# Side-chain replacements in a minibinder against CGI121

The target was CGI121, a subunit of the EKC/KEOPS complex, from Mucorales.

Target sequence: MNPVTHMETCCLELYPDKKVHIALFKNVENASELRQRLLTQDSTLACSLINAKLVINKIHILLAVNRAVSDEFTGKLKTHNVHSEILYGFGVTNNIGKTFSTFGIADDTTDVLAVKIDESERDAESHLRKCVQGHLVPLDDLSTTTDLKSIENIYQLGNLEQDTNIILSLVAGAMALRGH

Starting binder sequence: MSEAARRVRSLLKKIAAKGKGPLDEEEKKRLREELKRIARESENPREEIDELLEEIAEVIRRRRR

Structure prediction before any mutation:
């Protein structure tokens, strides 16, 4: 009997043969190493690493993923590959470097949201577990990690004191309007 | 419907009438500010914002081709 995985796999509606693997890691011990691999453009990393405190839920992730995959398919990537483009997709400006520093992992990040495009579910999970030295937990645990106050500041929403769905709708608007 | 929602629809009508091309930065800033006003002022902000986001997405699609 195979153990239950907490990594989530889905397909994109407009790109049904594209698999999207989403994994939440807690207690990550090697963020500094991962950050160095990103800075040196280590192509073997082959995944997106997002500061989980700045991710609201699966819908927020898929907004960035859908845009990145669409831009890859149409030849309109602004960054080097689809995984860096996913990270760029969380931003509200066309400043790639600022977006990476804001939403990407820092040396001391302990909660990491990882995204991998393509590959089988088994191979993707094996790859992410090899890269990220932390505890793979259910994606629903984002609700205990997410820093809504920081999200409101980054997306310039003001202090709304609103439920998460209203915040997500405003975030979706900010992301949709970037670059259009 | 809130006054901010009316302003968003009026702005979208003007944007759609301009034809194709990207939205300018002032138009985007205005849309975002009005959506934030809806969040603060509307009696039913989630429904109004989500409906307007669909309308914004449609305007963007028609301008890109």
């Amino acid at each position: 009997m195979n153990p239950v995985t907490h990594m989530e796999t889905c397909c994109l509606e407009l790109y049904p043969d594209k698999k999207v693997h989403i994994a939440l890691f807690k207690n990550v011990e090697n963020a500094s190493e991962l950050r160095q691999r990103l800075l040196t453009q280590d192509s073997t990393l082959a995944c997106s690493l997002i500061n989980a405190k700045l991710v609201i839920n699966k819908i927020h992730i898929l907004l960035a993923v859908n845009r990145a995959v669409s831009d890859e398919f149409t030849g309109k990537l602004k960054t080097h590959n689809v995984h860096s483009e996913i990270l760029y997709g969380f931003g509200v400006t066309n400043n790639i470097g600022k977006t990476f520093s804001t939403f990407g992992i820092a040396d001391d990040t302990t909660d990491v949201l990882a995204v991998k495009i393509d590959e089988s579910e088994r191979d993707a999970e094996s790859h992410l577990r090899k890269c990220v030295q932390g505890h793979l937990v259910p994606l629903d645990d984002l609700s205990t990690t997410t820093d809504l106050k920081s999200i409101e500041n980054i997306y310039q929403l003001g202090n709304l004191e609103q439920d998460t769905n209203i915040i997500l709708s405003l975030v979706a608007g900010a992301m949709a309007l970037r670059g259009h | 419907m809130s006054e901010a929602a009316r302003r968003v629809r009026s702005l979208l009508k003007k944007i759609a009438a301009k034809g194709k091309g990207p939205l300018d930065e002032e138009e985007k800033k205005r849309l975002r500010e009005e959506l934030k006003r809806i969040a603060r002022e509307s009696e039913n902000p989630r429904e109004e914002i989500d409906e307007l986001l669909e309308e914004i997405a449609e305007v963007i699609r028609r301008r890109r081709r």

All structures and binding outcomes described here were computed, and none should be taken as an experimental result.

1. The first variant carried I60F, in the binder's third helix, where Ile60 rested against the target's His180. Predicted affinity was lower than for the starting design. The variant could not be placed reliably on the target, perhaps because the rigid ring fitted poorly there.

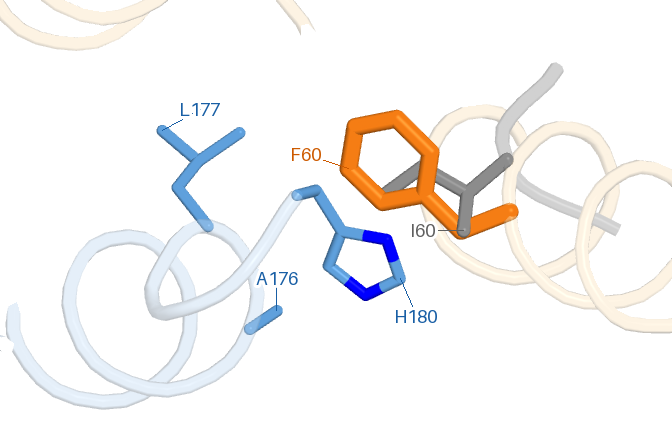
I60F near the target's Ala176, Leu177 and His180, with the old side chain gray, the new one orange and target residues blue. Dashes in these pictures mark polar contacts in a single prediction; some don't hold up in repeat predictions, and the text doesn't count them.

2. In S10E+E27Q+R46E+I60R, the binder's Ser10 and Glu27 had no lasting target contact, while Arg46 touched the target's Asn165 and Ile60 its His180. The set was predicted to impair binding. Glu46 kept its contact, and Arg60 hydrogen-bonded to the backbone of target Ala176 but approached target Arg67. That like-charge pairing may have hurt, as may the loss of contacts from binder Leu23 and Lys28 to His180.

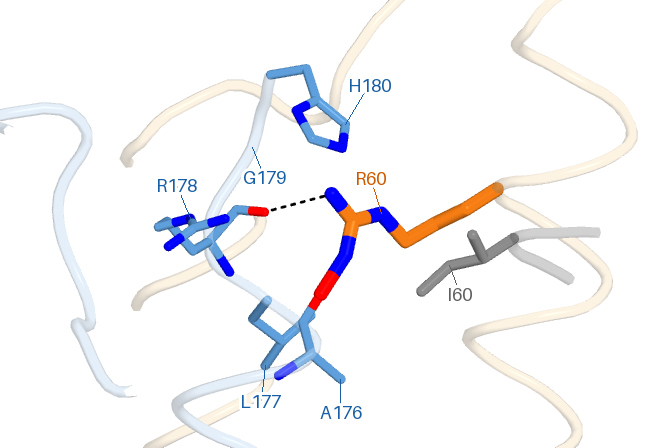
I60R beside target residues Ala176 to His180.

3. L23T+K36H+A39R+I49Y altered the binder's loop residue Leu23, which met target His180, and Ile49, which lay on target Ser169 and Leu170. Lys36 and Ala39, in the second helix, had hydrogen bonds to the target's Gln156 backbone and Gln162, respectively. Predicted affinity was much lower, with no dependable bound arrangement. The bulk of Arg39 or Tyr49 may have crowded the interface.

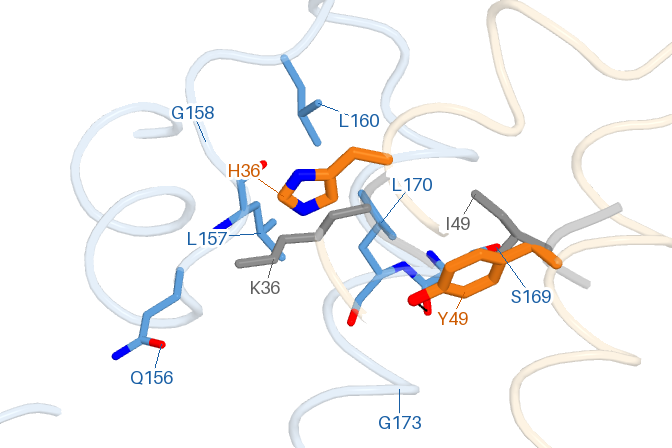
K36H and I49Y with target residues including Gln156, Leu157, Ser169 and Leu170.

4. R32S+I49V shortened two binder side chains. Arg32 had lain along the target's Ala174 and Leu177 and hydrogen-bonded to its Tyr155 backbone, while Ile49 covered its Ser169 and Leu170. The pair was predicted to diminish binding sharply. No reliable complex emerged, plausibly because the smaller residues covered too little of the target helix.

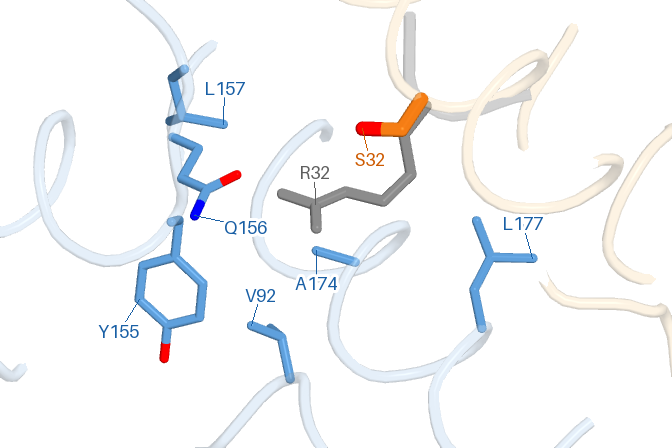
R32S with target residues including Tyr155, Ala174 and Leu177.

5. I56V trimmed a third-helix residue that only grazed the target's Leu177. Predicted affinity was lower. Val56 still grazed Leu177, and binder Leu53 gained contact with target Gly173, so the contacts did not explain the decline.

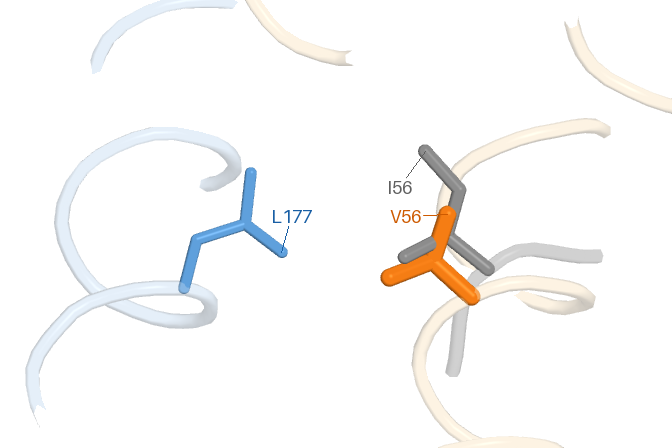
I56V beside the target's Leu177.

6. L23A+I49L+I56A+I60L changed the binder residues touching target His180 (Leu23 and Ile60), Ser169 and Leu170 (Ile49) and, faintly, Leu177 (Ile56). This variant was predicted to impair binding severely, and its position on the target was uncertain. The alanines removed hydrophobic bulk, a possible cause, but no single replacement could be blamed.

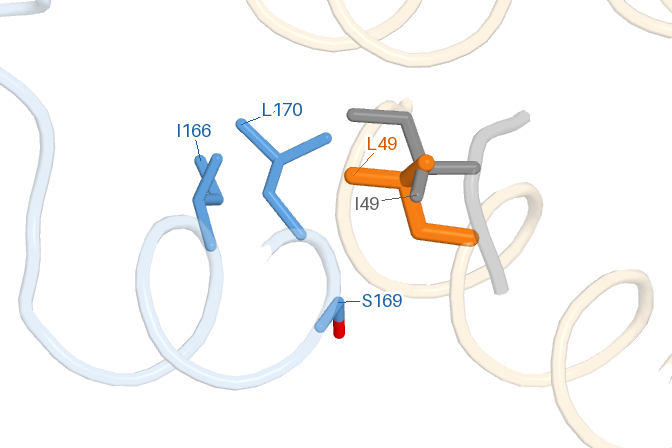
I49L near the target's Ile166, Ser169 and Leu170.

7. I49L was next made alone, at the binder position facing target Ser169 and Leu170. It was predicted to boost binding greatly, and this variant became the best design so far. Leu49 kept those contacts and also reached target Ile166. Elsewhere, binder Ile60 gained target Ala176, although Asp50 lost its hydrogen bond to Ser169 and Arg64 neared target Arg67. Leucine branches farther from the backbone than isoleucine and favors helices more, which probably suited this patch. Its benefit had apparently been masked by the other replacements in variant 6.

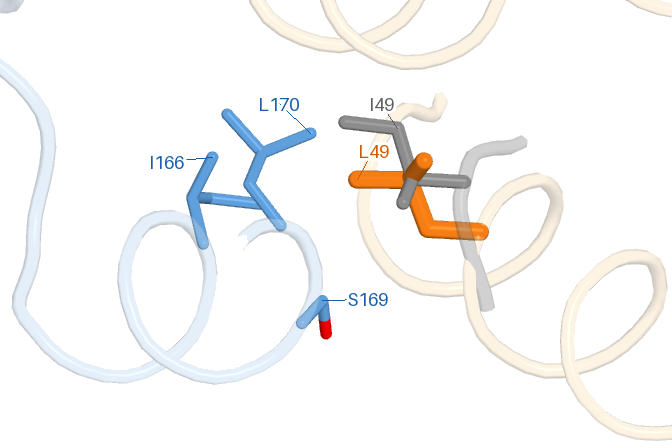
I49L with the target's Ile166, Ser169 and Leu170.

8. P45A+A57F changed the binder's third helix, where Pro45 touched target Ile166 and Ala57 had no persistent partner. Predicted affinity was higher, and both replacements were carried forward. Ala45 only brushed Ile166, but Phe57 settled against target Ala176, which binder Ile60 ceased to touch. Binder Arg64 also lost its like-charge encounter with target Lys76. The ring may have helped by covering a small nonpolar side chain, though it was not tested alone.

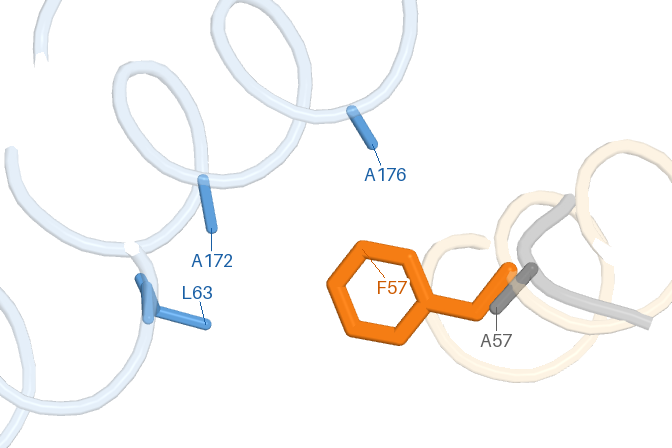
A57F near the target's Leu63, Ala172 and Ala176.

9. K14E+L52A replaced residues in the binder's first and third helices, neither in regular contact with the target. Predicted affinity was lower than for the best design so far. The new residues made no such contact either, and binder Ile60 regained target Ala176. The interface offered no explanation, although losing Leu52 might have loosened the binder's own fold.

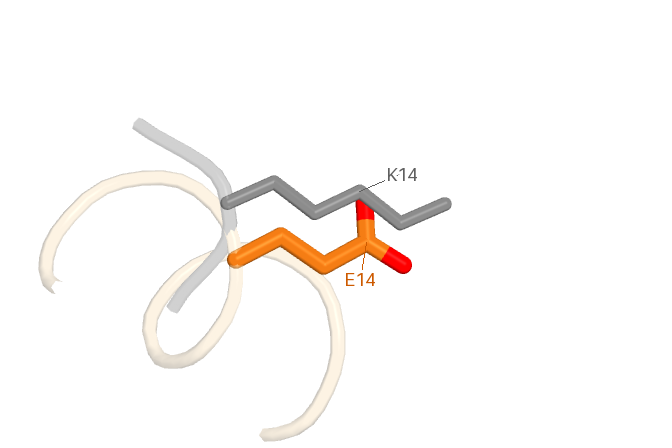
K14E, with no target residue close enough to be drawn.

10. In L35F+A39N+D50L+R64V, binder Ala39 had rested on target Leu170, while Leu35 and Asp50 skimmed target Leu170 and Ser169, respectively. Arg64, though near target Arg67, had a salt bridge with Asp71 and a backbone hydrogen bond to Lys76. The combination was predicted to diminish binding greatly and gave no trustworthy complex. Crowding around Leu170 or loss of the salt bridge could have contributed.

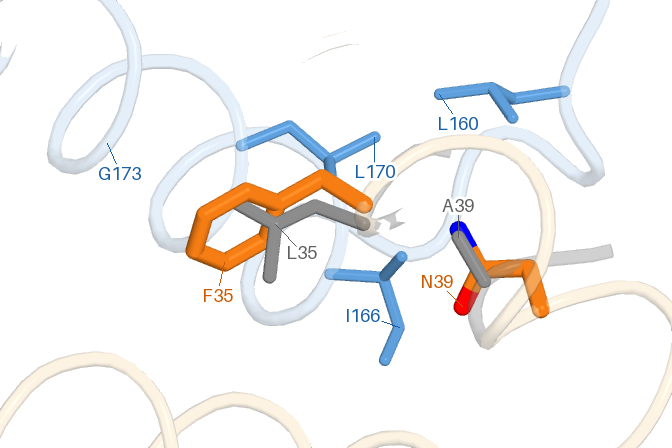
A39N and L35F, laid onto the earlier design's pose, near the target's Leu160, Ile166, Leu170 and Gly173.

11. L31T+L53S replaced two binder leucines, Leu31 against target Leu177 and Leu53 against target Ser169 and Ala172. Predicted affinity was far lower, and the binder found no well-defined position. Small hydroxyl-bearing side chains were probably poor substitutes on this largely nonpolar surface.

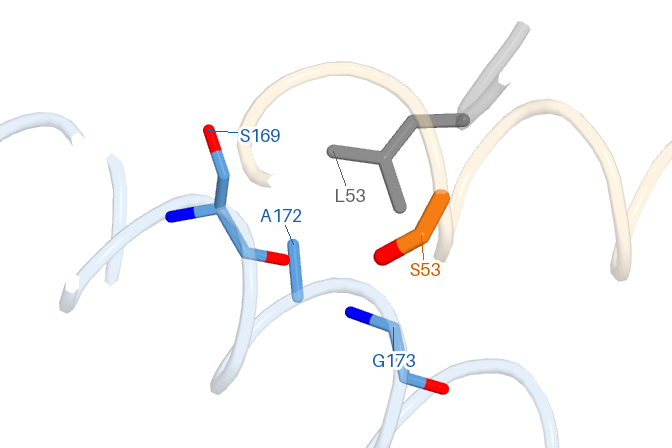
L53S, laid onto the earlier design's pose, near the target's Ser169, Ala172 and Gly173.

12. R32E+L35F+R40Q+A45S changed binder Arg32, which contacted the target's Tyr155, Ala174 and Leu177. Leu35, Arg40 and Ala45 had only slight contact with target Leu170, Leu160 and Ile166, respectively. The set was predicted to impair binding strongly, leaving the complex uncertain. A carboxylate beside Ala174 and Leu177 may have been costly. L35F, shared with variant 10, was another suspect.

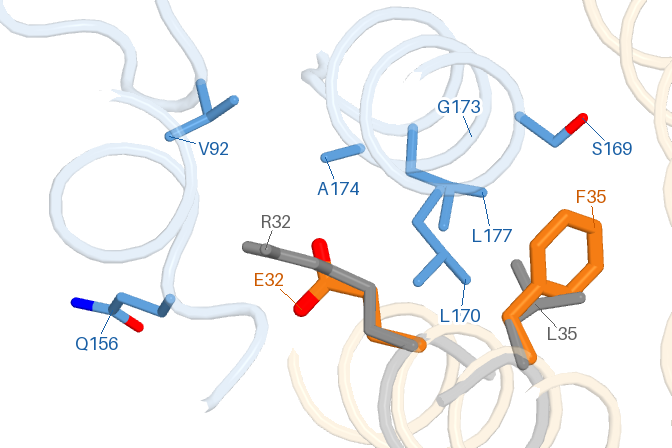
R32E and L35F with target residues including Leu170, Gly173, Ala174 and Leu177.

13. R32I+A45P+R46Q+V59F again altered binder Arg32, with its contacts to target Tyr155, Ala174 and Leu177. Ala45 brushed target Ile166, Arg46 touched target Asn165 and Ile166, and Val59 had no steady partner. The variant was predicted to improve binding and became the best design so far. Ile32 gave up the Tyr155 hydrogen bond but kept the nonpolar contacts, and Pro45 restored fuller contact with Ile166. Gln46 added hydrogen bonds to the target's Ile166 backbone and Ser169. Phe59 made no lasting contact, while binder Ile56 now sat against Leu177. Matching nonpolar and polar groups to like partners may explain the gain, but the credit could not be divided.

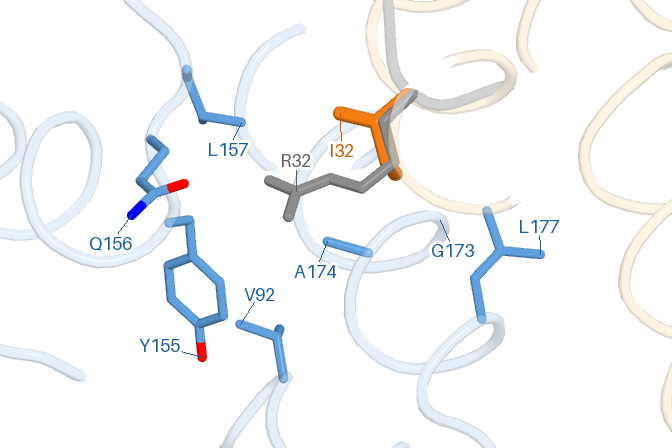
R32I with target residues including Tyr155, Ala174 and Leu177.

14. K36I replaced a binder lysine that lay on target Leu157 and hydrogen-bonded to the backbone of target Gln156. Predicted affinity was about the same, and the replacement was not kept. Ile36 touched Leu157 and target Leu170, and binder Arg40 closed on target Leu160. The added packing may have offset the lost hydrogen bond.

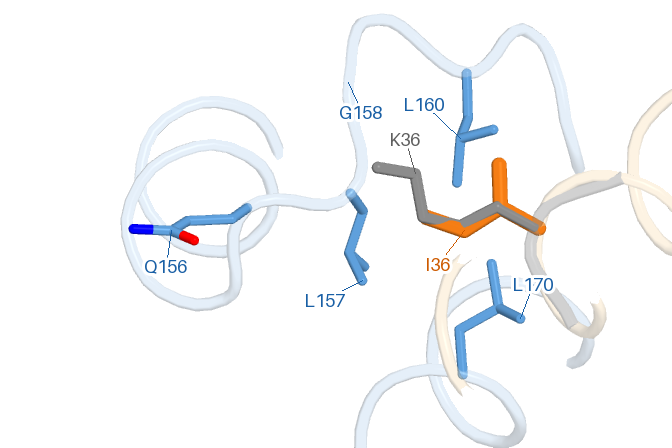
K36I with target residues including Gln156, Leu157 and Leu170.

15. R40K exchanged basic residues at a binder position that skimmed the target's Leu160 and Gln162. Predicted binding was essentially unchanged, so Arg40 stayed. Lys40 made the same faint contacts, suggesting that this peripheral site did not need arginine in particular.

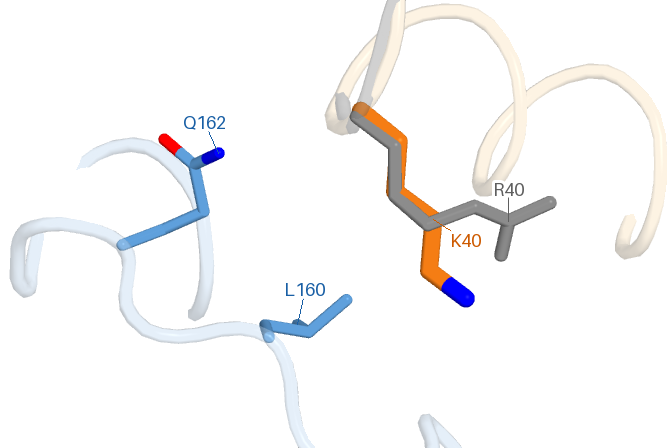
R40K near the target's Leu160 and Gln162.

16. L35M changed a binder residue in light contact with target Leu170 and Gly173. Predicted affinity showed little change, and Leu35 was retained. Met35 lay more fully on Leu170, but binder Ala39 lost that contact and Lys36 lost its hydrogen bond to target Gln156. The gain and losses seemed to cancel.

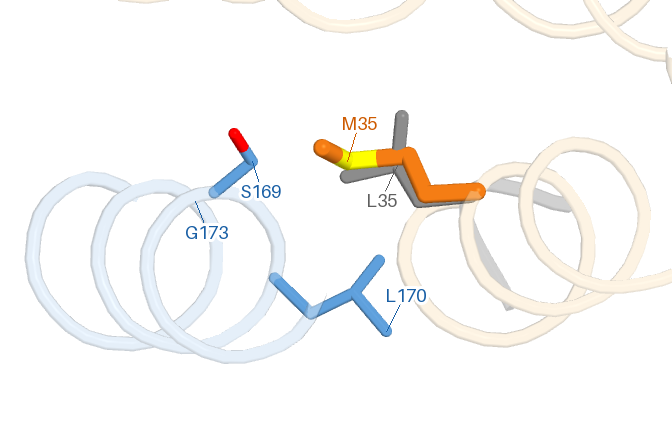
L35M near the target's Ser169, Leu170 and Gly173.

17. L31F+P45A+F57L+R64Y altered the binder residues touching target Leu177 (Leu31), Ile166 (Pro45), and Ala172 and Ala176 (Phe57), along with Arg64, the partner of target Asp71 and Lys76. Predicted affinity was much lower, and no reliable placement was found. Since Ala45 had been tolerated earlier, reshaped hydrophobic contacts or the missing salt bridge were likelier causes.

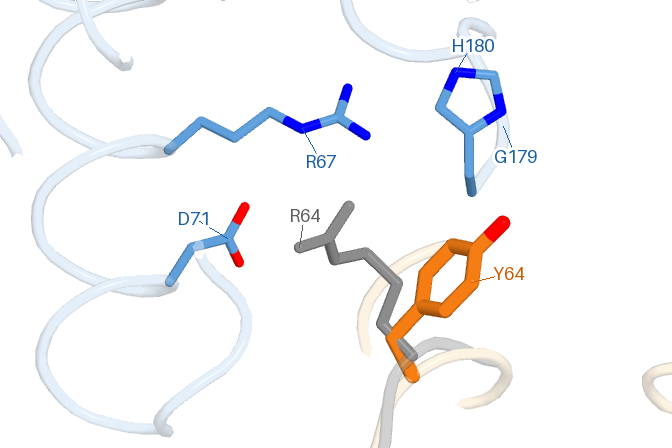
R64Y, laid onto the earlier design's pose, near the target's Arg67, Asp71, Gly179 and His180.

18. P45L+L49I changed binder Pro45, on target Ile166, and Leu49, on target Ile166, Ser169 and Leu170. The pair was predicted to diminish binding markedly, without a credible bound arrangement. Undoing the gain of variant 7 probably contributed, but the starting design had docked with Ile49, so the larger Leu45 may also have interfered.

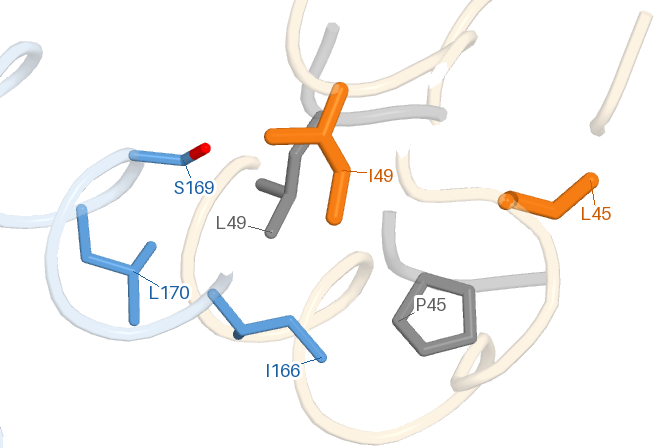
L49I and P45L near the target's Ile166, Ser169 and Leu170.

The best design overall was variant 13, which differed from the start by R32I+R46Q+I49L+A57F+V59F. Its interface was modelled with confidence, and its predicted affinity was much higher than that of the starting design.

Final binder sequence: MSEAARRVRSLLKKIAAKGKGPLDEEEKKRLIEELKRIARESENPQEELDELLEEIFEFIRRRRR

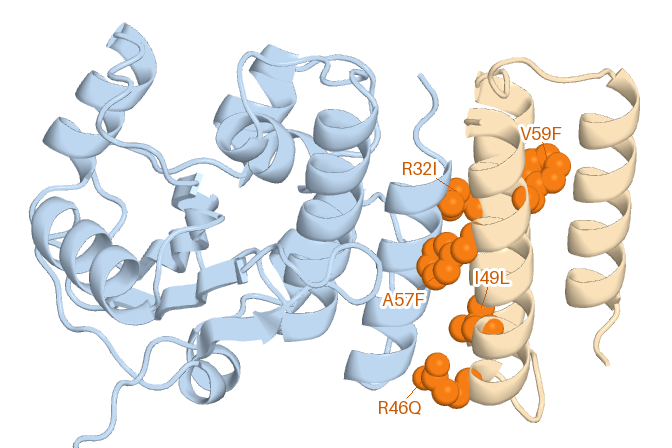
The final complex, with the target pale blue, the binder pale orange and side chains that differ from the start as orange spheres.

The predictions favored a binder that covered the target helix from Asn165 to Leu177 with well-fitted nonpolar side chains. The clearest preference was for leucine at binder position 49, against target Ile166, Ser169 and Leu170. The best design also placed Leu31, Ile32, Ile56 and Ile60 around target Leu177, Leu53 and Phe57 over target Ala172 and Ala176, Pro45 on Ile166 and a small Ala39 on Leu170. Polar partners lay at the margins: binder Gln46 for target Ser169 and the Ile166 backbone, and Arg64 for target Asp71. Most of these were supported only by their contacts or by grouped replacements. Binder positions 35, 36 and 40 tolerated methionine, isoleucine and lysine, respectively, without predicted gain.

The predictions argued against phenylalanine at binder position 60 and valine at 56. Less certainly, they disfavored small polar residues at 31, 32 and 53, an acid at 32, aromatic bulk at 35 or 49, and removing Arg64.